# Fitting a nanobody to a bacterial DUF503 protein

A binder at this site faces a mixed surface, where charged and polar side chains lie among nonpolar ones on a helix and a neighboring strand. Covering nonpolar atoms is generally favorable, but polar groups stripped of water need new partners. The target is a bacterial DUF503 domain-containing protein, and the binder is a nanobody (VHH) with binding loops CDR1, CDR2 and CDR3.

Target sequence: MIVAMACITLHLPENRSLKGKRSVLKSLIEKIRHRYNAAIAEVDDHDLWQQAKLGLALVSNDSQLLDAMITKIIRYIEDQHVAQVVDSQVELWHW

Starting nanobody: EVQLLESGGGEVQPGGSLRLSCAASGFDFRLAVMSWYRQAPGKQREWVSTIFPFGSTKYAESVKGRFTISRDNAKNTLYLQMSSLRAEDTAVYYCAKAKHDVLSGPDNEDSYDYWGQGTLVTVKP

Here is the predicted structure of the unmutated complex.
């Protein structure tokens, strides 16, 4: 069993309020959960208007699948044109 | 605009080691699936190894345990560490970038849209 864990740091250049950030993140997180069946939440930087940290977890027996799924999620986020991925820290743990 | 530039080839004795490099530009290297291929004289190009954006790797059976693929995203550079080299490893080695939406497996040439010029590795008898 392999668990992929990711911390994805987002920059939201057009956002101008905490309410605006929460709305964008809620929509994005819901779409990612539905599309990729991923465990995902905002995990840090809650007080920043233009920055957010998303925590992500996936489970599989195939490390290449997990790598590809995280890659697709990052591309999906950037293709929504509401946030830029400025950092990603990914670990795959064999359990 | 995509450029892949291999280096590090040369002549080596059997059992020797070489490290190949591929300098990449013109695309987001961090999210690219990258591979090494090789072509020996008179033979078809064959897959050697693949590395995924977050470090997962795959190897052809003929090179497992002798070759190590790696990447340095800060330098936009792909590597192939070759050890225990044999005469049958003599080939031109190519760096390849996978298509954005990869539908084929990493060992299928149709998965790749850009290739480097190649670097020659010669293992002397």
């Amino acid at each position: 069993m392999i668990v992929a864990m990711a911390c994805i740091t987002l920059h939201l250049p057009e956002n101008r309020s905490l309410k605006g950030k929460r709305s964008v993140l809620k929509s994005l997180i819901e779409k990612i959960r539905h599309r990729y069946n991923a465990a995902i939440a905002e995990v840090d930087d809650h007080d920043l208007w233009q920055q957010a940290k998303l925590g992500l977890a996936l489970v599989s027996n195939d490390s290449q699948l997990l790598d590809a799924m995280i890659t697709k999620i990052i591309r999906y986020i950037e293709d929504q044109h509401v946030a830029q991925v400025v950092d990603s820290q990914v670990e795959l743990w064999h359990w | 605009e995509v450029q892949l530039l291999e280096s590090g080839g040369g002549e080596v004795q059997p059992g020797g080691s070489l490290r190949l490099s591929c300098a990449a530009s013109g695309f987001d290297f961090r999210l690219a699936v990258m591979s090494w291929y090789r072509q020996a004289p008179g033979k078809q190009r064959e897959w050697v190894s693949t590395i995924f954006p977050f470090g997962s790797t795959k190897y052809a059976e003929s090179v497992k345990g002798r070759f190590t693929i790696s990447r340095d995203n800060a330098k936009n550079t792909l590597y192939l560490q070759m050890s225990s080299l044999r005469a049958e490893d003599t080939a031109v080695y190519y760096c390849a970038k996978a298509k954005h939406d990869v539908l084929s497996g990493p060992d299928n040439e149709d998965s790749y849209d850009y290739w480097g010029q190649g670097t020659l590795v010669t293992v002397k008898p």

All structures and outcomes here are computed predictions, not laboratory measurements. Residues are numbered sequentially along each chain, not by an antibody scheme. Each variant is built on and compared with the template, the best design so far.

## 1. Ala32Tyr

Ala32Tyr in CDR1, compared with the starting template, is predicted to reduce affinity for the target. Neither design can be placed reliably on the target, so contacts cannot explain why the larger side chain fares worse.

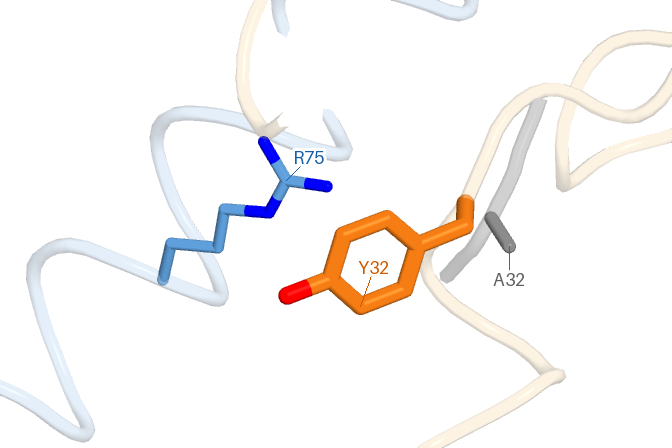
Ala32Tyr near target Arg75, with the old side chain in gray, the new one in orange and the target in blue. Each close-up shows one of several predicted models, with close polar atoms joined by dashes; the discussion ignores those that don't recur across predictions.

## 2. Phe54Leu, Ser56Ile and Leu103Tyr

The variant combining Phe54Leu and Ser56Ile in CDR2 with Leu103Tyr in CDR3 shows a computed loss in affinity. Its binding geometry is uncertain, and the loss cannot be assigned to any one change. None is kept.

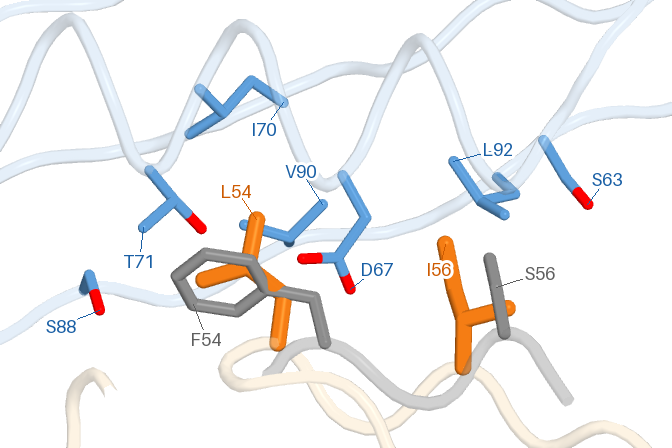
Phe54Leu and Ser56Ile with target residues including Ser63, Asp67, Ile70 and Val90.

## 3. His100Tyr

The predicted binding outcome for His100Tyr in CDR3, set against the template, is a wash. The tyrosine grazes target Arg75, while the histidine has no dependable placement for comparison. The template keeps His100.

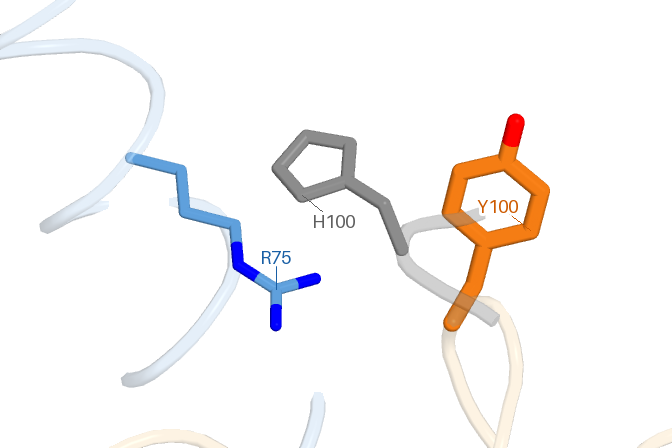
His100Tyr beside target Arg75.

## 4. Leu31Phe

For the binder carrying Leu31Phe in CDR1, modelled association is disfavored relative to the template. The side chain stays hydrophobic but becomes larger and flatter. Neither design docks convincingly, so the cause remains open.

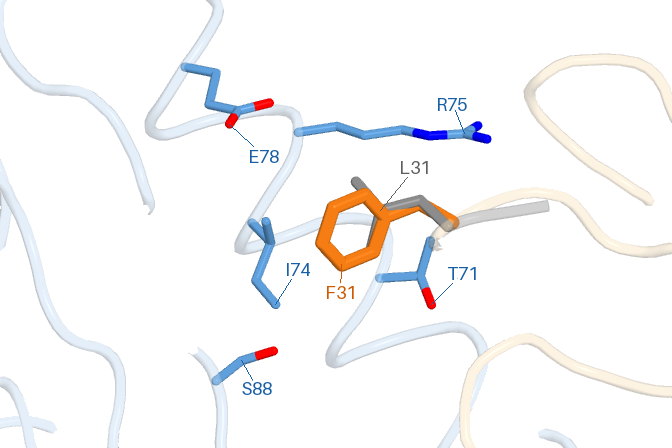
Leu31Phe with target Thr71, Ile74, Arg75, Glu78 and Ser88.

## 5. Pro53Asn

Pro53Asn in CDR2 is predicted to weaken binding compared with the template. There are no trustworthy contacts to compare. Proline restricts the backbone, so replacing it may loosen the loop.

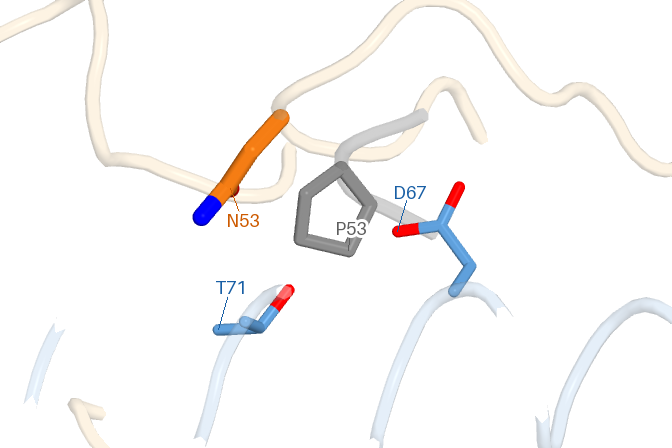
Pro53Asn near target Asp67 and Thr71.

## 6. Ser56Asn

Variant Ser56Asn, modelled against the target, loses affinity. This CDR2 change swaps a small polar side chain for a longer one, and the binder's placement remains too uncertain to explain the result.

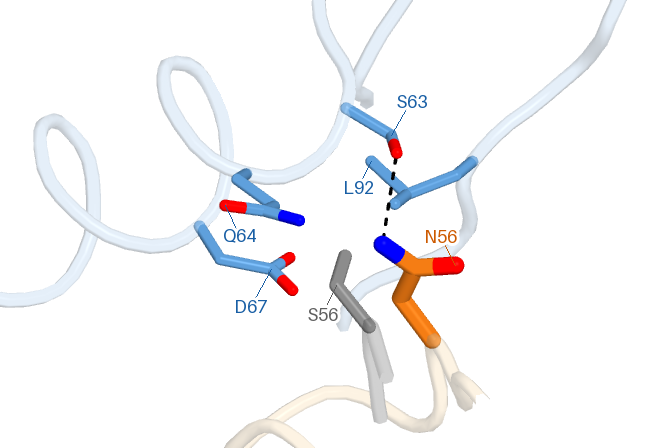
Ser56Asn with target Ser63, Gln64, Asp67 and Leu92.

## 7. Phe54Tyr

The computed binding outcome for Phe54Tyr, with the template as reference, is a loss. Only a hydroxyl is added to the CDR2 ring. Burying it without a partner could be costly, but no reliable structure confirms this.

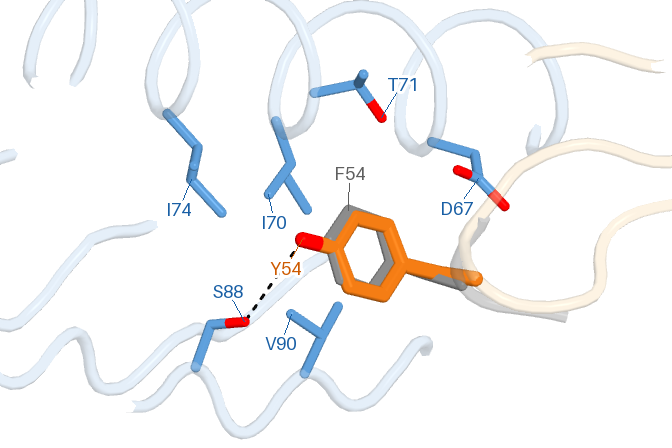
Phe54Tyr with target residues including Asp67, Ile70, Ile74 and Val90.

## 8. Phe54Ile

With Phe54Ile, association is expected to be less favorable than with the template. Isoleucine is also nonpolar, which suggests that hydrophobicity alone is insufficient here, although the orientation of both binders is unresolved. The starting design remains the template.

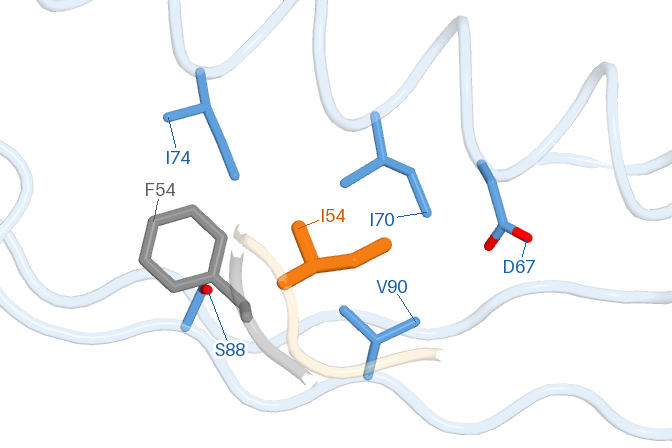
Phe54Ile, with the old binder laid onto the new pose, near target Asp67, Ile70, Ile74 and Val90.

## 9. Ser56Val

Ser56Val, compared with the template, is predicted to enhance affinity. Where the serine design has no settled position, this variant adopts a defined one, with binder Val56 resting against target Ser63 and Asp67. Polar residues also offer carbon surfaces, and valine's compact branch plausibly covers them better than serine or asparagine does. This variant becomes the template.

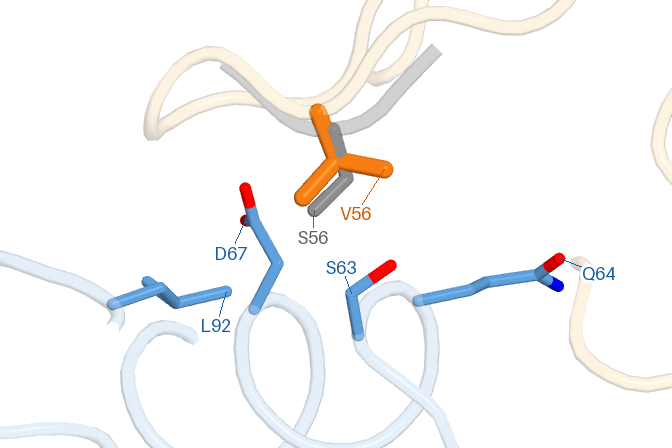
Ser56Val with target Ser63, Gln64, Asp67 and Leu92.

## 10. Pro53Leu

Variant Pro53Leu shows a large predicted loss in affinity. In the template, the proline only brushes target Asp67 and Thr71, yet with leucine the binder can no longer be placed reliably. Together with Pro53Asn, this suggests that proline matters for loop shape more than for direct contact.

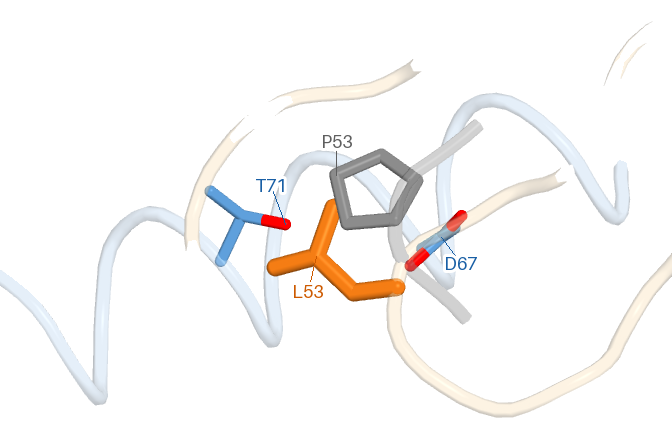
Pro53Leu near target Asp67 and Thr71.

## 11. Phe54Val

The modelled binding outcome for Phe54Val, against the template, is a heavy loss. Binder Phe54 nestles against target Asp67, Ile70, Thr71, Ile74 and Val90, and also forms a backbone hydrogen bond with Asp67. The valine variant has no dependable binding mode. Valine is probably too short to span this largely nonpolar patch between helix and strand.

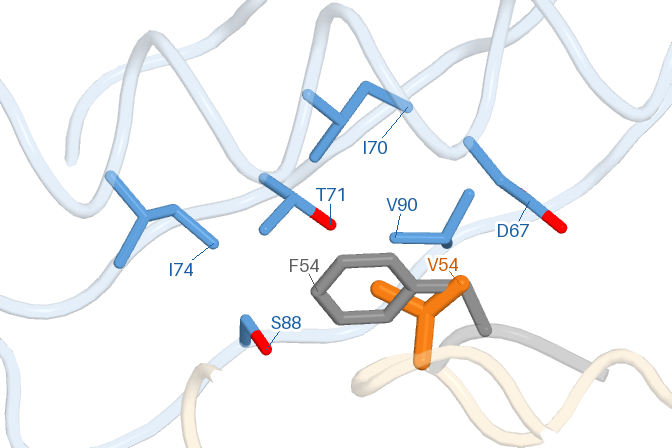
Phe54Val with target Asp67, Ile70, Thr71, Ile74, Ser88 and Val90.

## 12. Arg30Tyr, Phe54Thr and Val102Leu

For the binder carrying Arg30Tyr, Phe54Thr and Val102Leu, predicted association is strongly disfavored. In the template, CDR1 Arg30 forms a salt bridge with target Glu78, CDR2 Phe54 covers the nonpolar patch, and CDR3 Val102 skims target Gln64. The variant's own contacts are uncertain. Losing either the charge pair or the ring could hurt, but the changes cannot be separated.

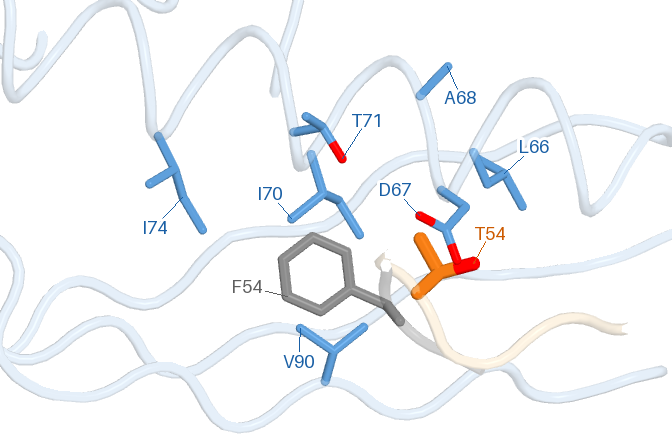
Phe54Thr, with the variant laid onto the earlier design's pose, near target Asp67, Ile70, Thr71, Ile74 and Val90.

## 13. Val56Gly

Val56Gly, compared with the template, is predicted to reduce affinity sharply. Glycine removes the side chain that lies against target Ser63 and Asp67, and the complex is no longer well defined. Lost packing and a more flexible loop may both contribute. Binder Val56 stays.

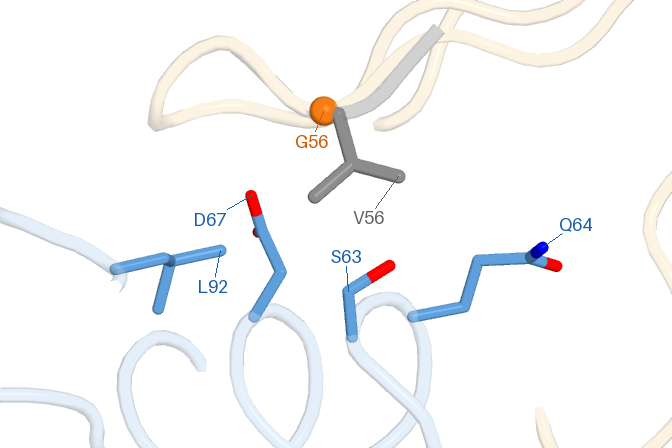
Val56Gly with target Ser63, Gln64, Asp67 and Leu92.

## 14. Ala32Tyr, Lys58Val and Pro106Val

The variant with Ala32Tyr, Lys58Val and Pro106Val shows a computed gain in affinity. Binder Tyr32 lightly touches target Arg75, whereas alanine makes no steady contact. In CDR2, Val58 keeps lysine's packing against target Gln64 but gives up its hydrogen bond. In CDR3, Val106 only grazes that glutamine, as proline does.

Elsewhere, binder Pro53 settles against target Thr71, and binder Val56 gains packing with target Gln64 and a backbone hydrogen bond to Asp67. Closer seating of CDR2 may explain the gain, though no single change can be credited. Ala32Tyr alone is unfavorable in the starting design, so it may depend on context or simply be carried by the others. All three changes enter the template.

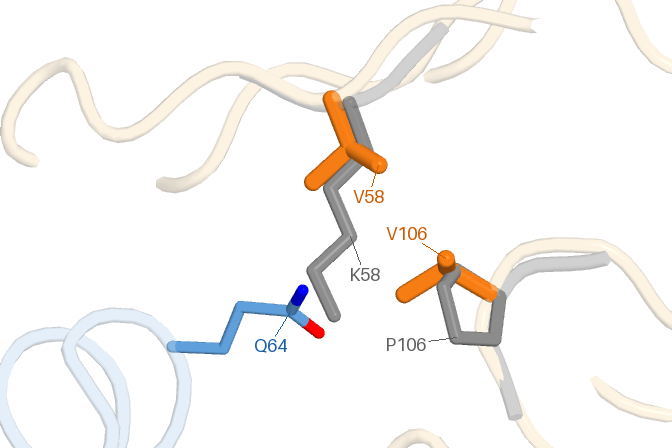
Lys58Val and Pro106Val around target Gln64.

## 15. Leu31Asp

The expected binding outcome for Leu31Asp, relative to the template, is a loss. Binder Leu31 lies against target Thr71 and Ile74 and forms a backbone hydrogen bond with Arg75. Aspartate keeps that bond and adds a salt bridge to the same arginine, but it loses the packing and brings a negative charge close to target Glu78.

The salt bridge from binder Arg30 to target Glu78 also disappears, as does the backbone hydrogen bond from binder His100 to target Arg75. The new charge pair apparently cannot repay these costs, and leucine stays.

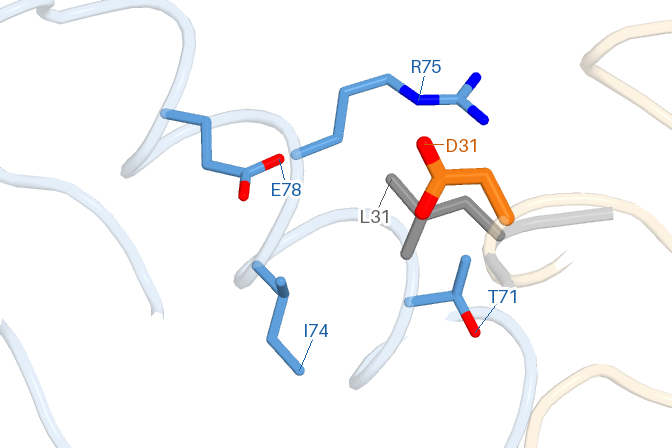
Leu31Asp with target Thr71, Ile74, Arg75 and Glu78.

## 16. Tyr32Leu

For the binder carrying Tyr32Leu, modelled association is favored over the template. Both side chains make only glancing contact with target Arg75, so the benefit seems indirect. Binder Leu103 now presses against target Ala68, Thr71 and Lys72, although binder His100 loses a hydrogen bond to target Arg75. The smaller residue may let CDR3 settle onto the helix. This variant becomes the template.

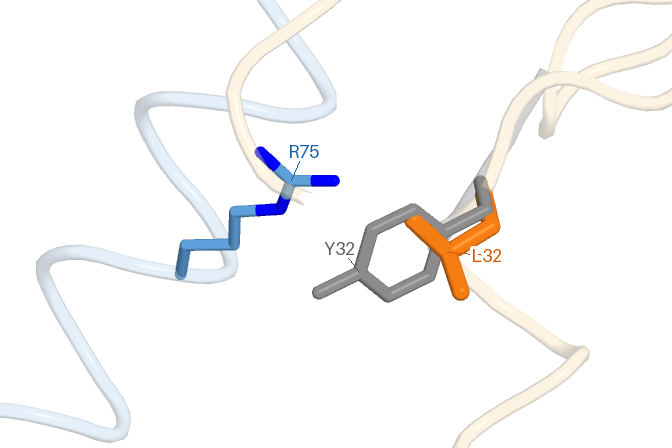
Tyr32Leu beside target Arg75.

## 17. Leu31Asn, Phe52Tyr and Phe54Met

Leu31Asn, Phe52Tyr and Phe54Met together are predicted to reduce affinity compared with the template. Binder Asn31 retains the backbone hydrogen bond to target Arg75 but loses leucine's packing against Thr71 and Ile74. In CDR2, Tyr52 preserves the ring's contacts with target Gln64 and Asp67 and adds a hydrogen bond to Gln64. Binder Met54 keeps phenylalanine's contacts except that with target Thr71.

The lost packing probably outweighs the new hydrogen bond, though the individual effects are unknown. None of these changes is kept.

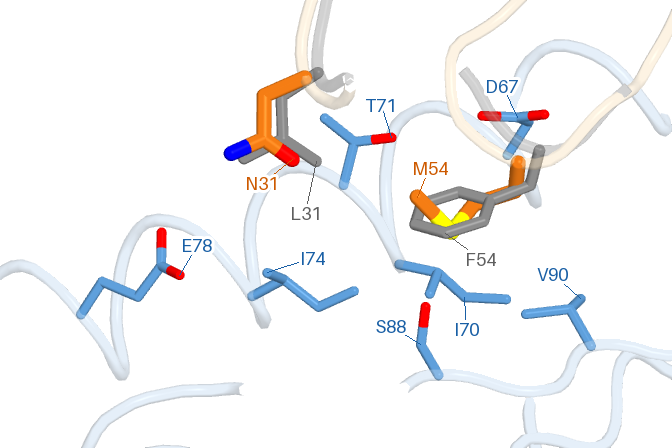
Phe54Met and Leu31Asn with target residues including Asp67, Ile70, Thr71, Ile74 and Val90.

## 18. Leu103Phe

Variant Leu103Phe, modelled against the target, gains affinity over the template. The CDR3 phenylalanine meets the same target residues as leucine: Ala68, Thr71 and Lys72. Nearby, binder His100 regains its hydrogen bond to target Arg75, and binder Asp101 forms a salt bridge with that arginine. The broader ring may hold the loop where packing and polar contacts can coexist. The change is kept.

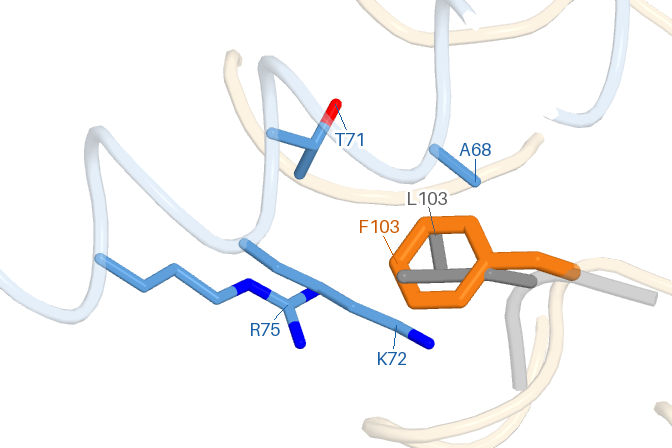
Leu103Phe with target Ala68, Thr71, Lys72 and Arg75.

## The resulting design

The best design overall is variant 18, which differs from the start by Ala32Leu, Ser56Val, Lys58Val, Leu103Phe and Pro106Val. It is predicted to bind far better than the starting nanobody, and its interface is modelled with confidence.

Final sequence: EVQLLESGGGEVQPGGSLRLSCAASGFDFRLLVMSWYRQAPGKQREWVSTIFPFGVTVYAESVKGRFTISRDNAKNTLYLQMSSLRAEDTAVYYCAKAKHDVFSGVDNEDSYDYWGQGTLVTVKP

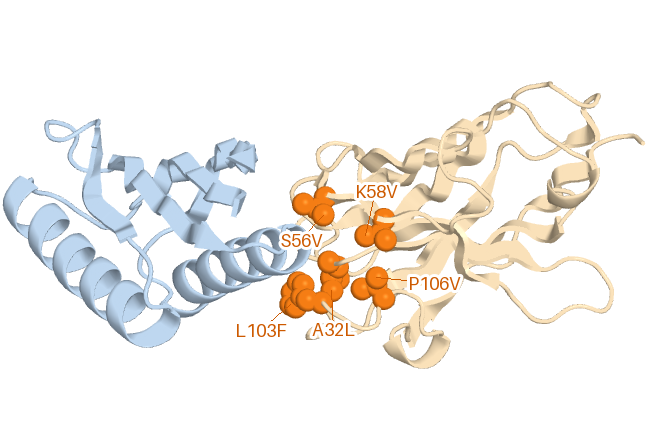
The whole final complex, with the target in pale blue, the binder in pale orange and the side chains that differ from the start as orange spheres.

## What this target wants from a binder

The predictions favor well-fitted nonpolar side chains along the target helix. Central to this is binder Phe54, whose ring covers target Ile70, Thr71, Ile74 and Val90. Around it, the favored CDR2 has proline at 53 and valine at 56, with backbone hydrogen bonds from positions 54 to 56 to target Asp67. Binder Phe52 and Val58 rest against target Gln64.

In the other loops, the models prefer leucine at 31 against target Thr71 and Ile74, leucine over tyrosine at 32, and phenylalanine over leucine at 103. Complementary polar groups complete the interface: binder Arg30 pairs with target Glu78, and binder His100 and Asp101 engage target Arg75.

The predictions argue against replacing binder Pro53, and against valine, isoleucine or tyrosine at 54, glycine or small polar residues at 56, and phenylalanine or aspartate at 31. Variants that gain a hydrogen bond or salt bridge while giving up packing around target Thr71 and Ile74 are also expected to bind less well.